# Ranking antibody Fv mutants against the phosphocarrier protein HPr

The target was HPr, the phosphocarrier protein of the phosphotransferase system, from Gammaproteobacteria.

Target sequence: MPKIERDLQIVNKLGLHARAAIQLVQLTQQFDAEVTVCNQHKQAPANSVMGLLMLETAQGHAIRVVAEGPDAQAAMDAVARLVADRFNESE

Starting Fv, numbered sequentially along each chain: VH: QVQLQQSGPRLVRPSQTLSLTCAISGDSVASDSVRWSWIRQSPSRGLEWLGRTNYKSSRFNKYAVSVESRITVNPDTSRNQFTLQLNSVTPEDTALYYCARLSRGYYGYFYFDYWGQGTLVTVSS VL: QSALTQPASVSGSPGQSITISCTGTSSDIGTYNGIHWYQQHPDKAPKVLLYEVSKRASGVSSRFSGSKSGNTASLTISGLQAEDQADYHCQSVKIGNGAVFGGGTKLTVL

Predicted starting complex, target first:
């Protein structure tokens, strides 16, 4: 099965807060892939809102996203777009 | 032109297994870019998604929580079709059953772009 | 589990514009963009009209448009025509359910 990794920079002002984490979980459940979000200290599955919040990732921080499964590339592209779009926040 | 043609029994006894087939023309059940799904419709529940299959790996099949203990959706590449099996049916499983194709939009969200004609299944003794 | 709420029926005259609402929560409508609309004529399967809030499916007239504001998604039909008389269903997801539908709205064209 394909396994893909990519480094993304958090660009929205509030970072990976509750609303952003919920969007990420809902997006990734649409893909047949296991998605993991990592920072320098911790990692969490992208199917866990609480896990993602525990990463405490803020604006300007890098995350590493790991995707594995039949939809790994599509999942990665969608996650990268969501992050680049500031989690659909105006700032 | 994608077409989905359903077949299967219209009457099933309580406690038996409901089995339906969806034959695909104009596309492949093995396509990586789409998924194959079952939905049902009843007056009391409206439209209700049941599950979808991933041709490459059954561990990525997704089922609605309400039926996940009873349902299997299987692709069959030799006949270019996919099936629904719903075990241990009760009269509450009486519904109009649809198969459908799932396609991704621009942002990657699945939507149902082609639907079968529907099969009304009655569960009664 | 909360359902997506649609009005049971709406009506309009030919040439009018009408709007059908689909109300949910912040998690299934407000912050989520995988919201789709289906048209279903009597005794027919549903047919996709709009996907991802506002994008029209192939062959769908520009008379159909979509938007959302707050926790409500809206389908607007302008220049209402007799063949628009049908049921309309919105769709989103919930965590643990890959497709959740609204109760449907019957549109009557007078």

All structures and binding changes described here were predicted by a computational model, not observed in experiments.

## Heavy R59->F and heavy R104->Y

Heavy R59->F with heavy R104->Y was predicted to destabilize the complex greatly relative to the start. Heavy R59 had formed a salt bridge with target E34 and rested against M1, while heavy R104 had engaged target D71, F31 and the Q30 backbone. The mutant could not be placed reliably, but neutral aromatic rings presumably could not replace two positive charges facing acidic residues.

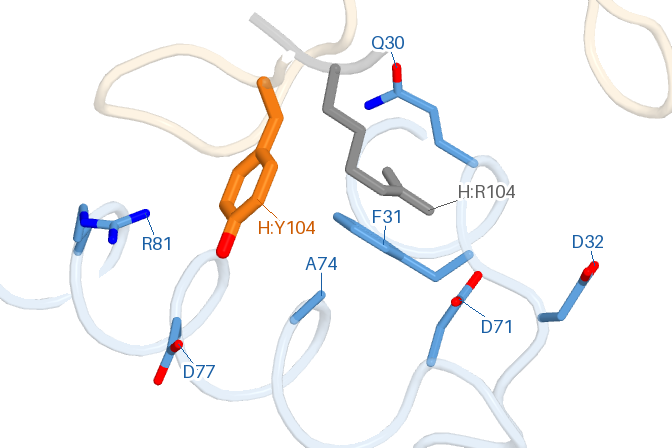
Heavy R104->Y near target Q30, F31 and D71, with the old side chain gray, the new one orange and target residues blue. Throughout, dashed lines are the polar contacts of just the one model drawn; the discussion ignores those that don't recur across predictions.

## Heavy Y106->F

Heavy Y106->F, in CDR-H3, was predicted to be harmless but offered no gain and was not kept. The tyrosine had hydrogen-bonded to target R81 through its backbone, whereas phenylalanine made no lasting contact. Neither that bond nor the hydroxyl seemed essential.

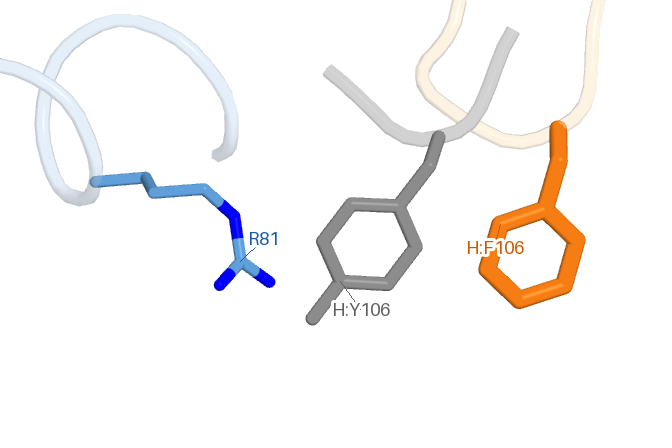
Heavy Y106->F beside target R81.

## Heavy R35->N and light T31->Q

The mutant carrying heavy R35->N and light T31->Q ranked worse than the start. Heavy R35, in CDR-H1, had formed salt bridges with target D32 and D71, and light T31, in CDR-L1, had leaned on target Q23. Lost charge was a plausible cause, though the mutations were not separated and the mutant's binding geometry was uncertain.

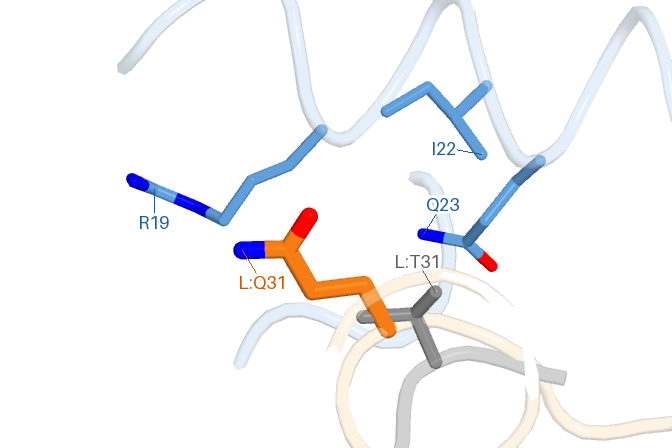
Light T31->Q with target R19, I22 and Q23.

## Heavy R59->I and heavy G108->I

Combining heavy R59->I with heavy G108->I was strongly disfavored by the calculation. The first removed the charge that paired with target E34. The second put a branched side chain where a CDR-H3 glycine had only grazed target Q30 and F31. No dependable structure emerged to show whether charge or crowding mattered more.

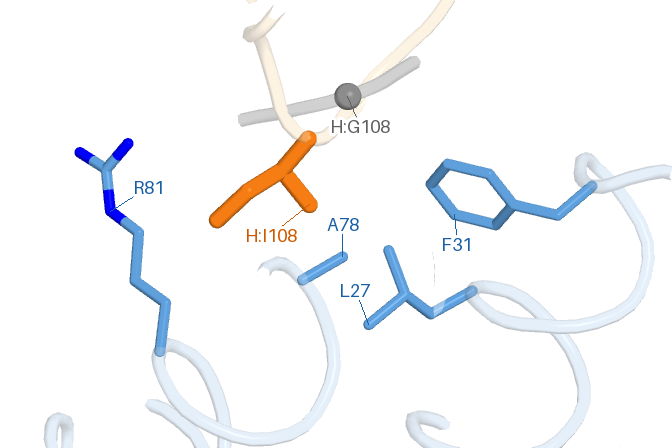
Heavy G108->I among target L27, F31, A78 and R81.

## Light G98->P and light A99->G

In CDR-L3, light G98->P plus light A99->G was predicted to be harmful, so the start remained the best design so far. Light G98 had just brushed target Q30, and light A99 had no persistent partner. These contacts did not explain the result, and the mutant's position on HPr was unresolved.

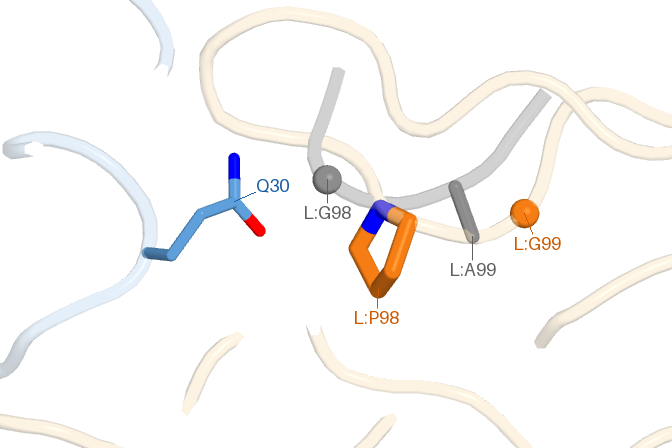
Light G98->P and light A99->G near target Q30.

## Light G96->Y

Light G96->Y, also in CDR-L3, was predicted to stabilize the complex greatly and became the best design so far. Glycine had offered a backbone hydrogen bond to target Q29. Tyrosine lay against target V25 and hydrogen-bonded to the backbone of target V49, suggesting that its ring covered nonpolar surface beyond glycine's reach.

Elsewhere, heavy F110 gained a backbone hydrogen bond to target Q30, and light T31 and Y32 settled against target Q26 and N88, respectively. Heavy R59 lost its contact with target M1.

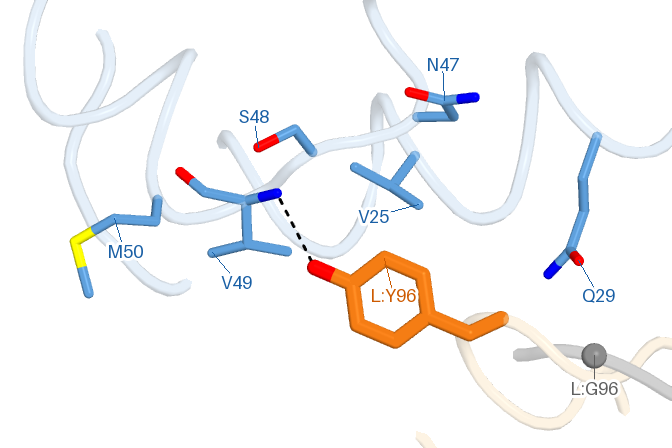
Light G96->Y with target V25, Q29 and V49.

## Heavy F110->L and light N33->Y

Adding heavy F110->L and light N33->Y gave a mutant that ranked far better, and both were carried forward. In CDR-H3, leucine kept phenylalanine's packing and backbone hydrogen bond with target Q30. In CDR-L1, tyrosine only skimmed target N88, as asparagine had. The contacts left this large gain unexplained, and neither mutation could be credited alone.

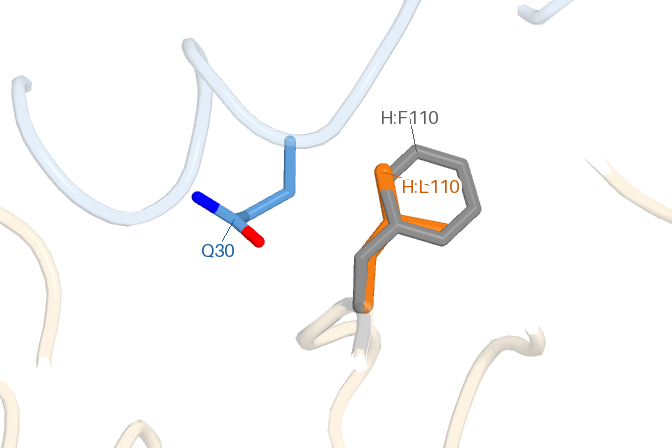
Heavy F110->L beside target Q30.

## Heavy R35->K and heavy G108->I

Heavy R35->K together with heavy G108->I was predicted to be very harmful. Lysine preserved the salt bridges to target D32 and D71, and isoleucine added packing against target L27, F31 and Q30. However, heavy R52 and light Y96 lost hydrogen bonds to the target backbone at Q29 and V49, and light V93 lost its packing against target Q26. Filling the space beside the glycine may have displaced other loops, although the shorter lysine could also have contributed.

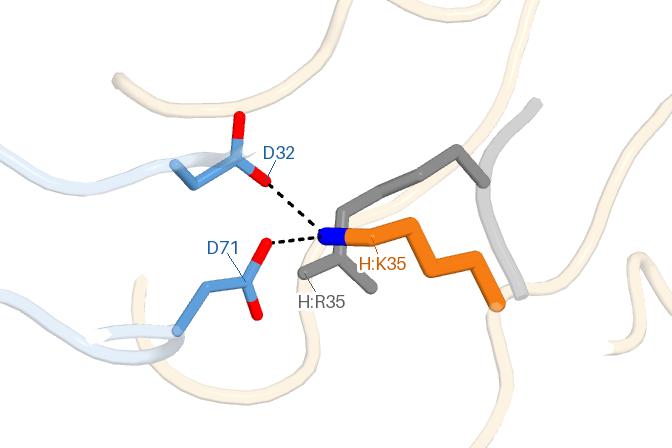
Heavy R35->K facing target D32 and D71.

## Heavy F60->M and light S26->H

With heavy F60->M and light S26->H, the Fv ranked far worse than the best design so far. The CDR-H2 phenylalanine had covered target D32, A33, E34, G69 and P70, whereas methionine reached only D32 and P70. Light position 26 traded faint contacts with target I22 and Q26 for one with R19, and heavy R52 lost its bond to the target Q29 backbone. Losing the broad, flat ring seemed the likelier cause.

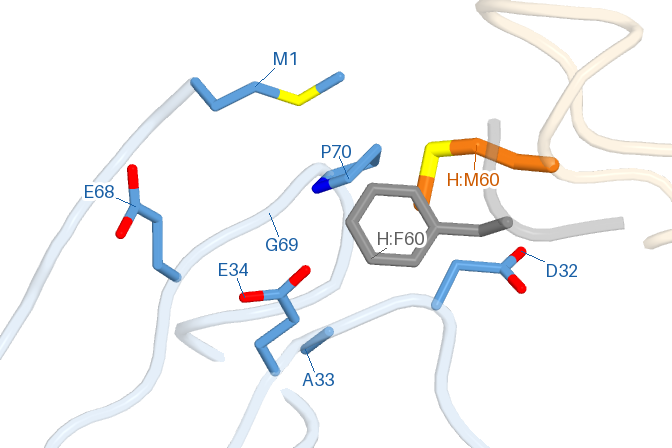
Heavy F60->M with target D32, A33, E34, G69 and P70.

## Light Y32->T and light G98->N

Light Y32->T paired with light G98->N was favored by the calculation, giving a new best design so far. Threonine gave up tyrosine's packing against target N88 and only approached Q26, while asparagine lightly touched target Q29 and Q30.

The benefit may have come through neighbors. Light G30 gained a backbone hydrogen bond to target R19, and light T31 met target I22 and bonded to Q26 with its side chain instead of its backbone. Light Y96, however, lost its bond to target V49.

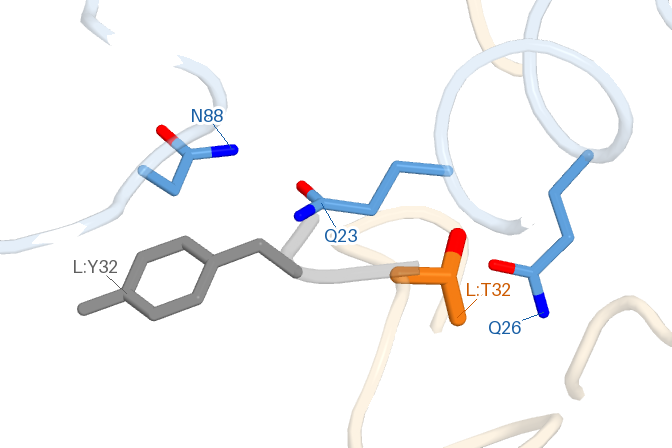
Light Y32->T near target Q23, Q26 and N88.

## Heavy Y107->V

Heavy Y107->V, in CDR-H3, was predicted to destabilize the complex. Tyrosine had rested against target R81, but valine made only glancing contact with target L27, A78 and R81. Light T31 also left target I22, and light V93 lost its backbone bond to target Q26. Aromatic rings pack well along arginine, and valine was probably too short to do so.

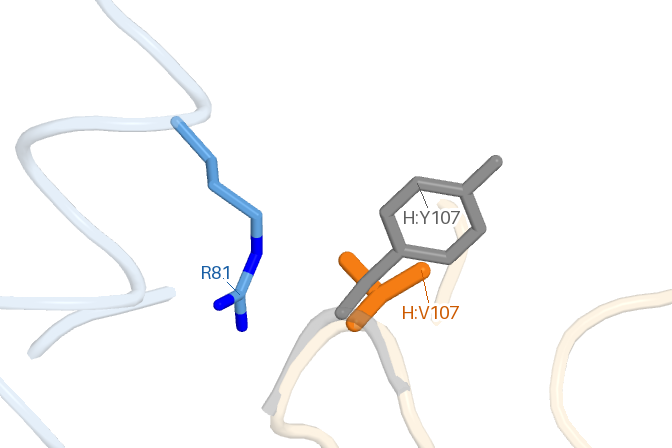
Heavy Y107->V beside target R81.

## Heavy R52->H and heavy G108->L

The combination of heavy R52->H and heavy G108->L ranked much worse. In CDR-H2, the shorter, mostly neutral histidine lost arginine's salt bridge to target D32. Leucine reached target F31, A74 and A78, and new hydrogen bonds appeared elsewhere, but heavy Y109, light G30 and light T31 lost contacts with target Q30, R19 and I22, respectively. The additions apparently could not offset the broken ion pair and the rearrangement.

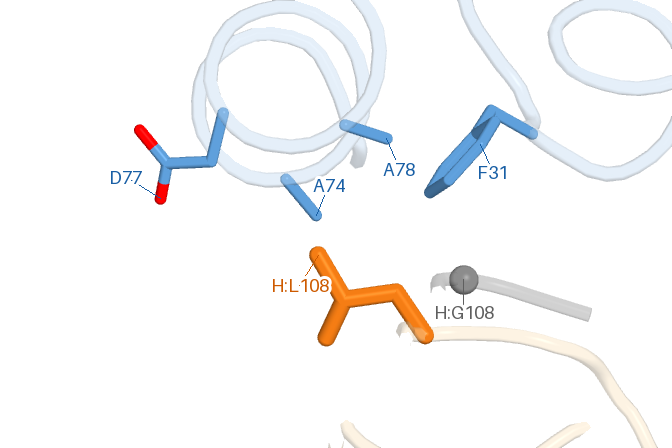
Heavy G108->L among target F31, A74, D77 and A78.

## Heavy L110->Y and light V93->M

Heavy L110->Y with light V93->M was heavily disfavored by the calculation. Tyrosine kept the backbone bond to target Q30, packed against it and added a hydrogen bond to target D71. Meanwhile, the target Q30 backbone switched partners from heavy R104 to heavy R52. In CDR-L3, methionine lost valine's backbone bond to target Q26 and its close fit against Q26 and Q29. Either mutation could have been responsible.

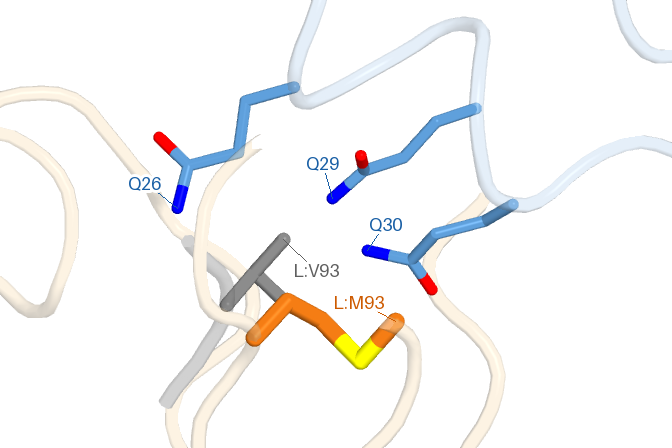
Light V93->M with target Q26, Q29 and Q30.

## Heavy S33->D and light T32->Y

Introducing heavy S33->D and the reversal light T32->Y left the ranking about unchanged, and neither was kept. Heavy position 33, in CDR-H1, had no stable contact in either form. The restored tyrosine returned to target N88, while the CDR-L1 contacts gained earlier with target R19 and I22 disappeared. The loop may have had two similarly good arrangements.

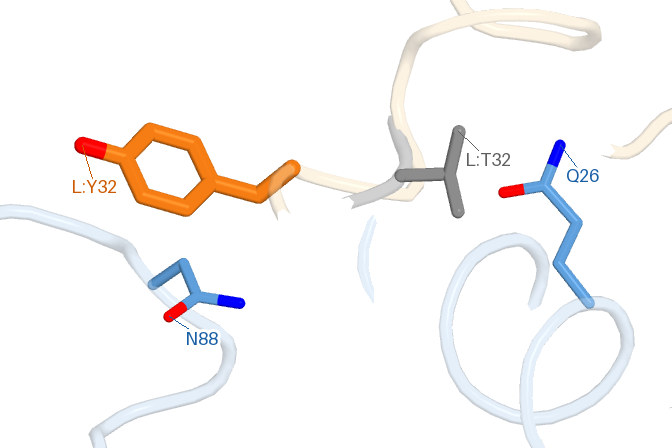
Light T32->Y near target Q26 and N88.

## Heavy R59->W

On its own, heavy R59->W was predicted to be severely harmful. Tryptophan could not supply the CDR-H2 salt bridge to target E34, and no trustworthy model of the complex resulted. Mutants with phenylalanine or isoleucine here had also ranked far worse, consistent with a need for the positive charge.

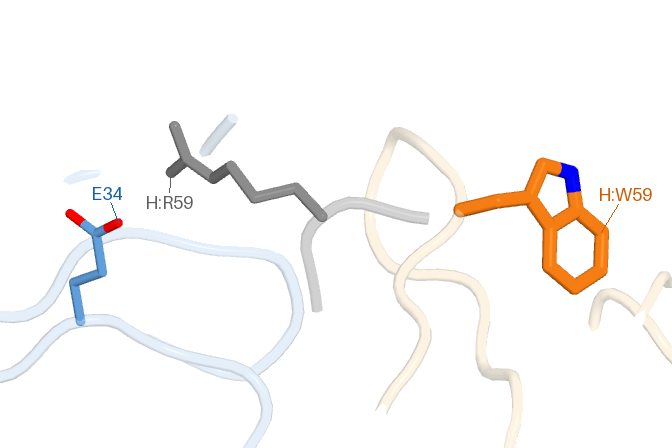
Heavy R59->W beside target E34, with the mutant laid onto the earlier design's pose.

## Light N98->P

Light N98->P ranked about level with the best design so far, and asparagine stayed. Proline replaced marginal contacts with target Q29 and Q30 by a backbone hydrogen bond to Q30, but light Y96 lost its backbone bond to target Q29 and light T31 left target I22. This tolerance hinted that the earlier proline mutant had suffered from light A99->G or from its different surroundings.

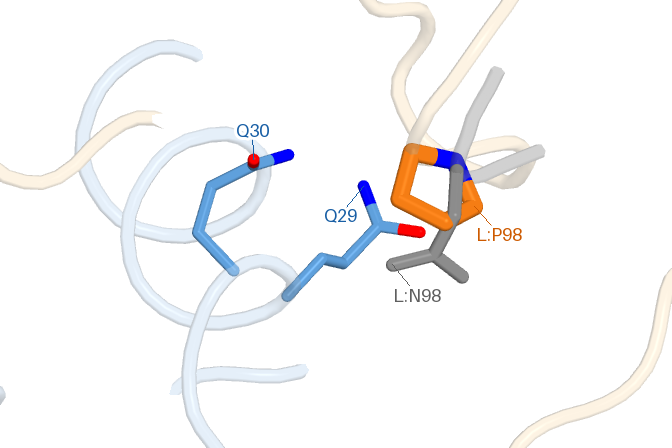
Light N98->P with target Q29 and Q30.

## Heavy L110->Y

Heavy L110->Y alone was predicted to destabilize the complex sharply. Tyrosine kept leucine's backbone bond to target Q30 and added packing there, but the Q30 backbone again passed from heavy R104 to heavy R52, and heavy Y107 came away from target R81. The larger side chain probably disturbed CDR-H3, which could also account for the earlier result with light V93->M.

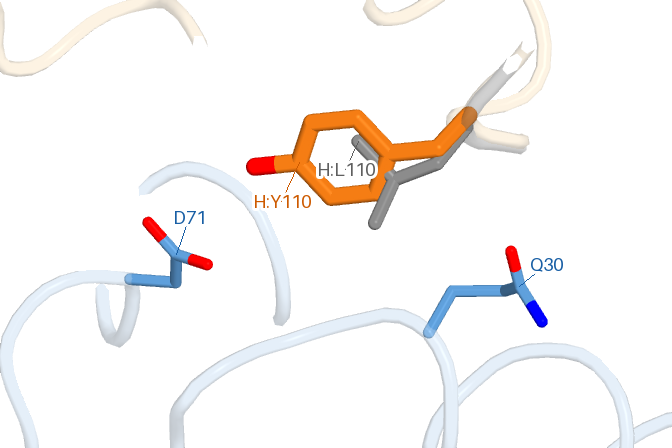
Heavy L110->Y near target Q30 and D71.

## The final design and what HPr wants from a binder

The best design overall carried heavy F110->L and light Y32->T, N33->Y, G96->Y and G98->N. It ranked far better than the start, and its interface was predicted with confidence.

Final sequence: VH: QVQLQQSGPRLVRPSQTLSLTCAISGDSVASDSVRWSWIRQSPSRGLEWLGRTNYKSSRFNKYAVSVESRITVNPDTSRNQFTLQLNSVTPEDTALYYCARLSRGYYGYLYFDYWGQGTLVTVSS VL: QSALTQPASVSGSPGQSITISCTGTSSDIGTTYGIHWYQQHPDKAPKVLLYEVSKRASGVSSRFSGSKSGNTASLTISGLQAEDQADYHCQSVKIYNNAVFGGGTKLTVL

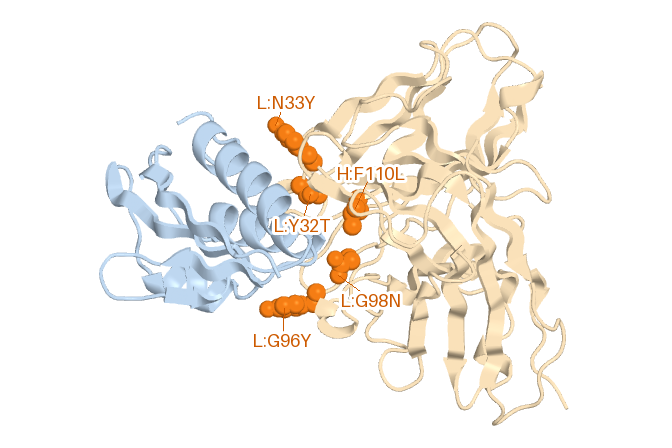
The whole final complex, with the target pale blue, the binder pale orange and side chains that differ from the start as orange spheres.

The predictions favored positive charge against the target's acidic patch of D32, E34 and D71, supplied by heavy R35, R52, R59 and R104. They also favored aromatic rings at heavy 60, over the target loops around D32 and P70, and at heavy 107, against target R81. Of these positions, only heavy 59 and 107 were tested singly.

Along the target helix from R19 to Q30, the preferred design relied on many backbone hydrogen bonds, with packing from light T31, V93 and I95 and heavy Y109. Tyrosine at light 96 gave the only gain traced to a single mutation, although its clear contact in the final model was just a backbone bond to target Q29. Leucine was preferred to tyrosine at heavy 110, while heavy 106 and light 32 and 98 appeared more permissive.

The calculations argued against removing the interface's positive charges or shrinking the rings at heavy 60 and 107. Bulky replacements for heavy G108 also looked risky, though they were never tested alone. Extra local contacts were repeatedly disfavored when established ones elsewhere were lost.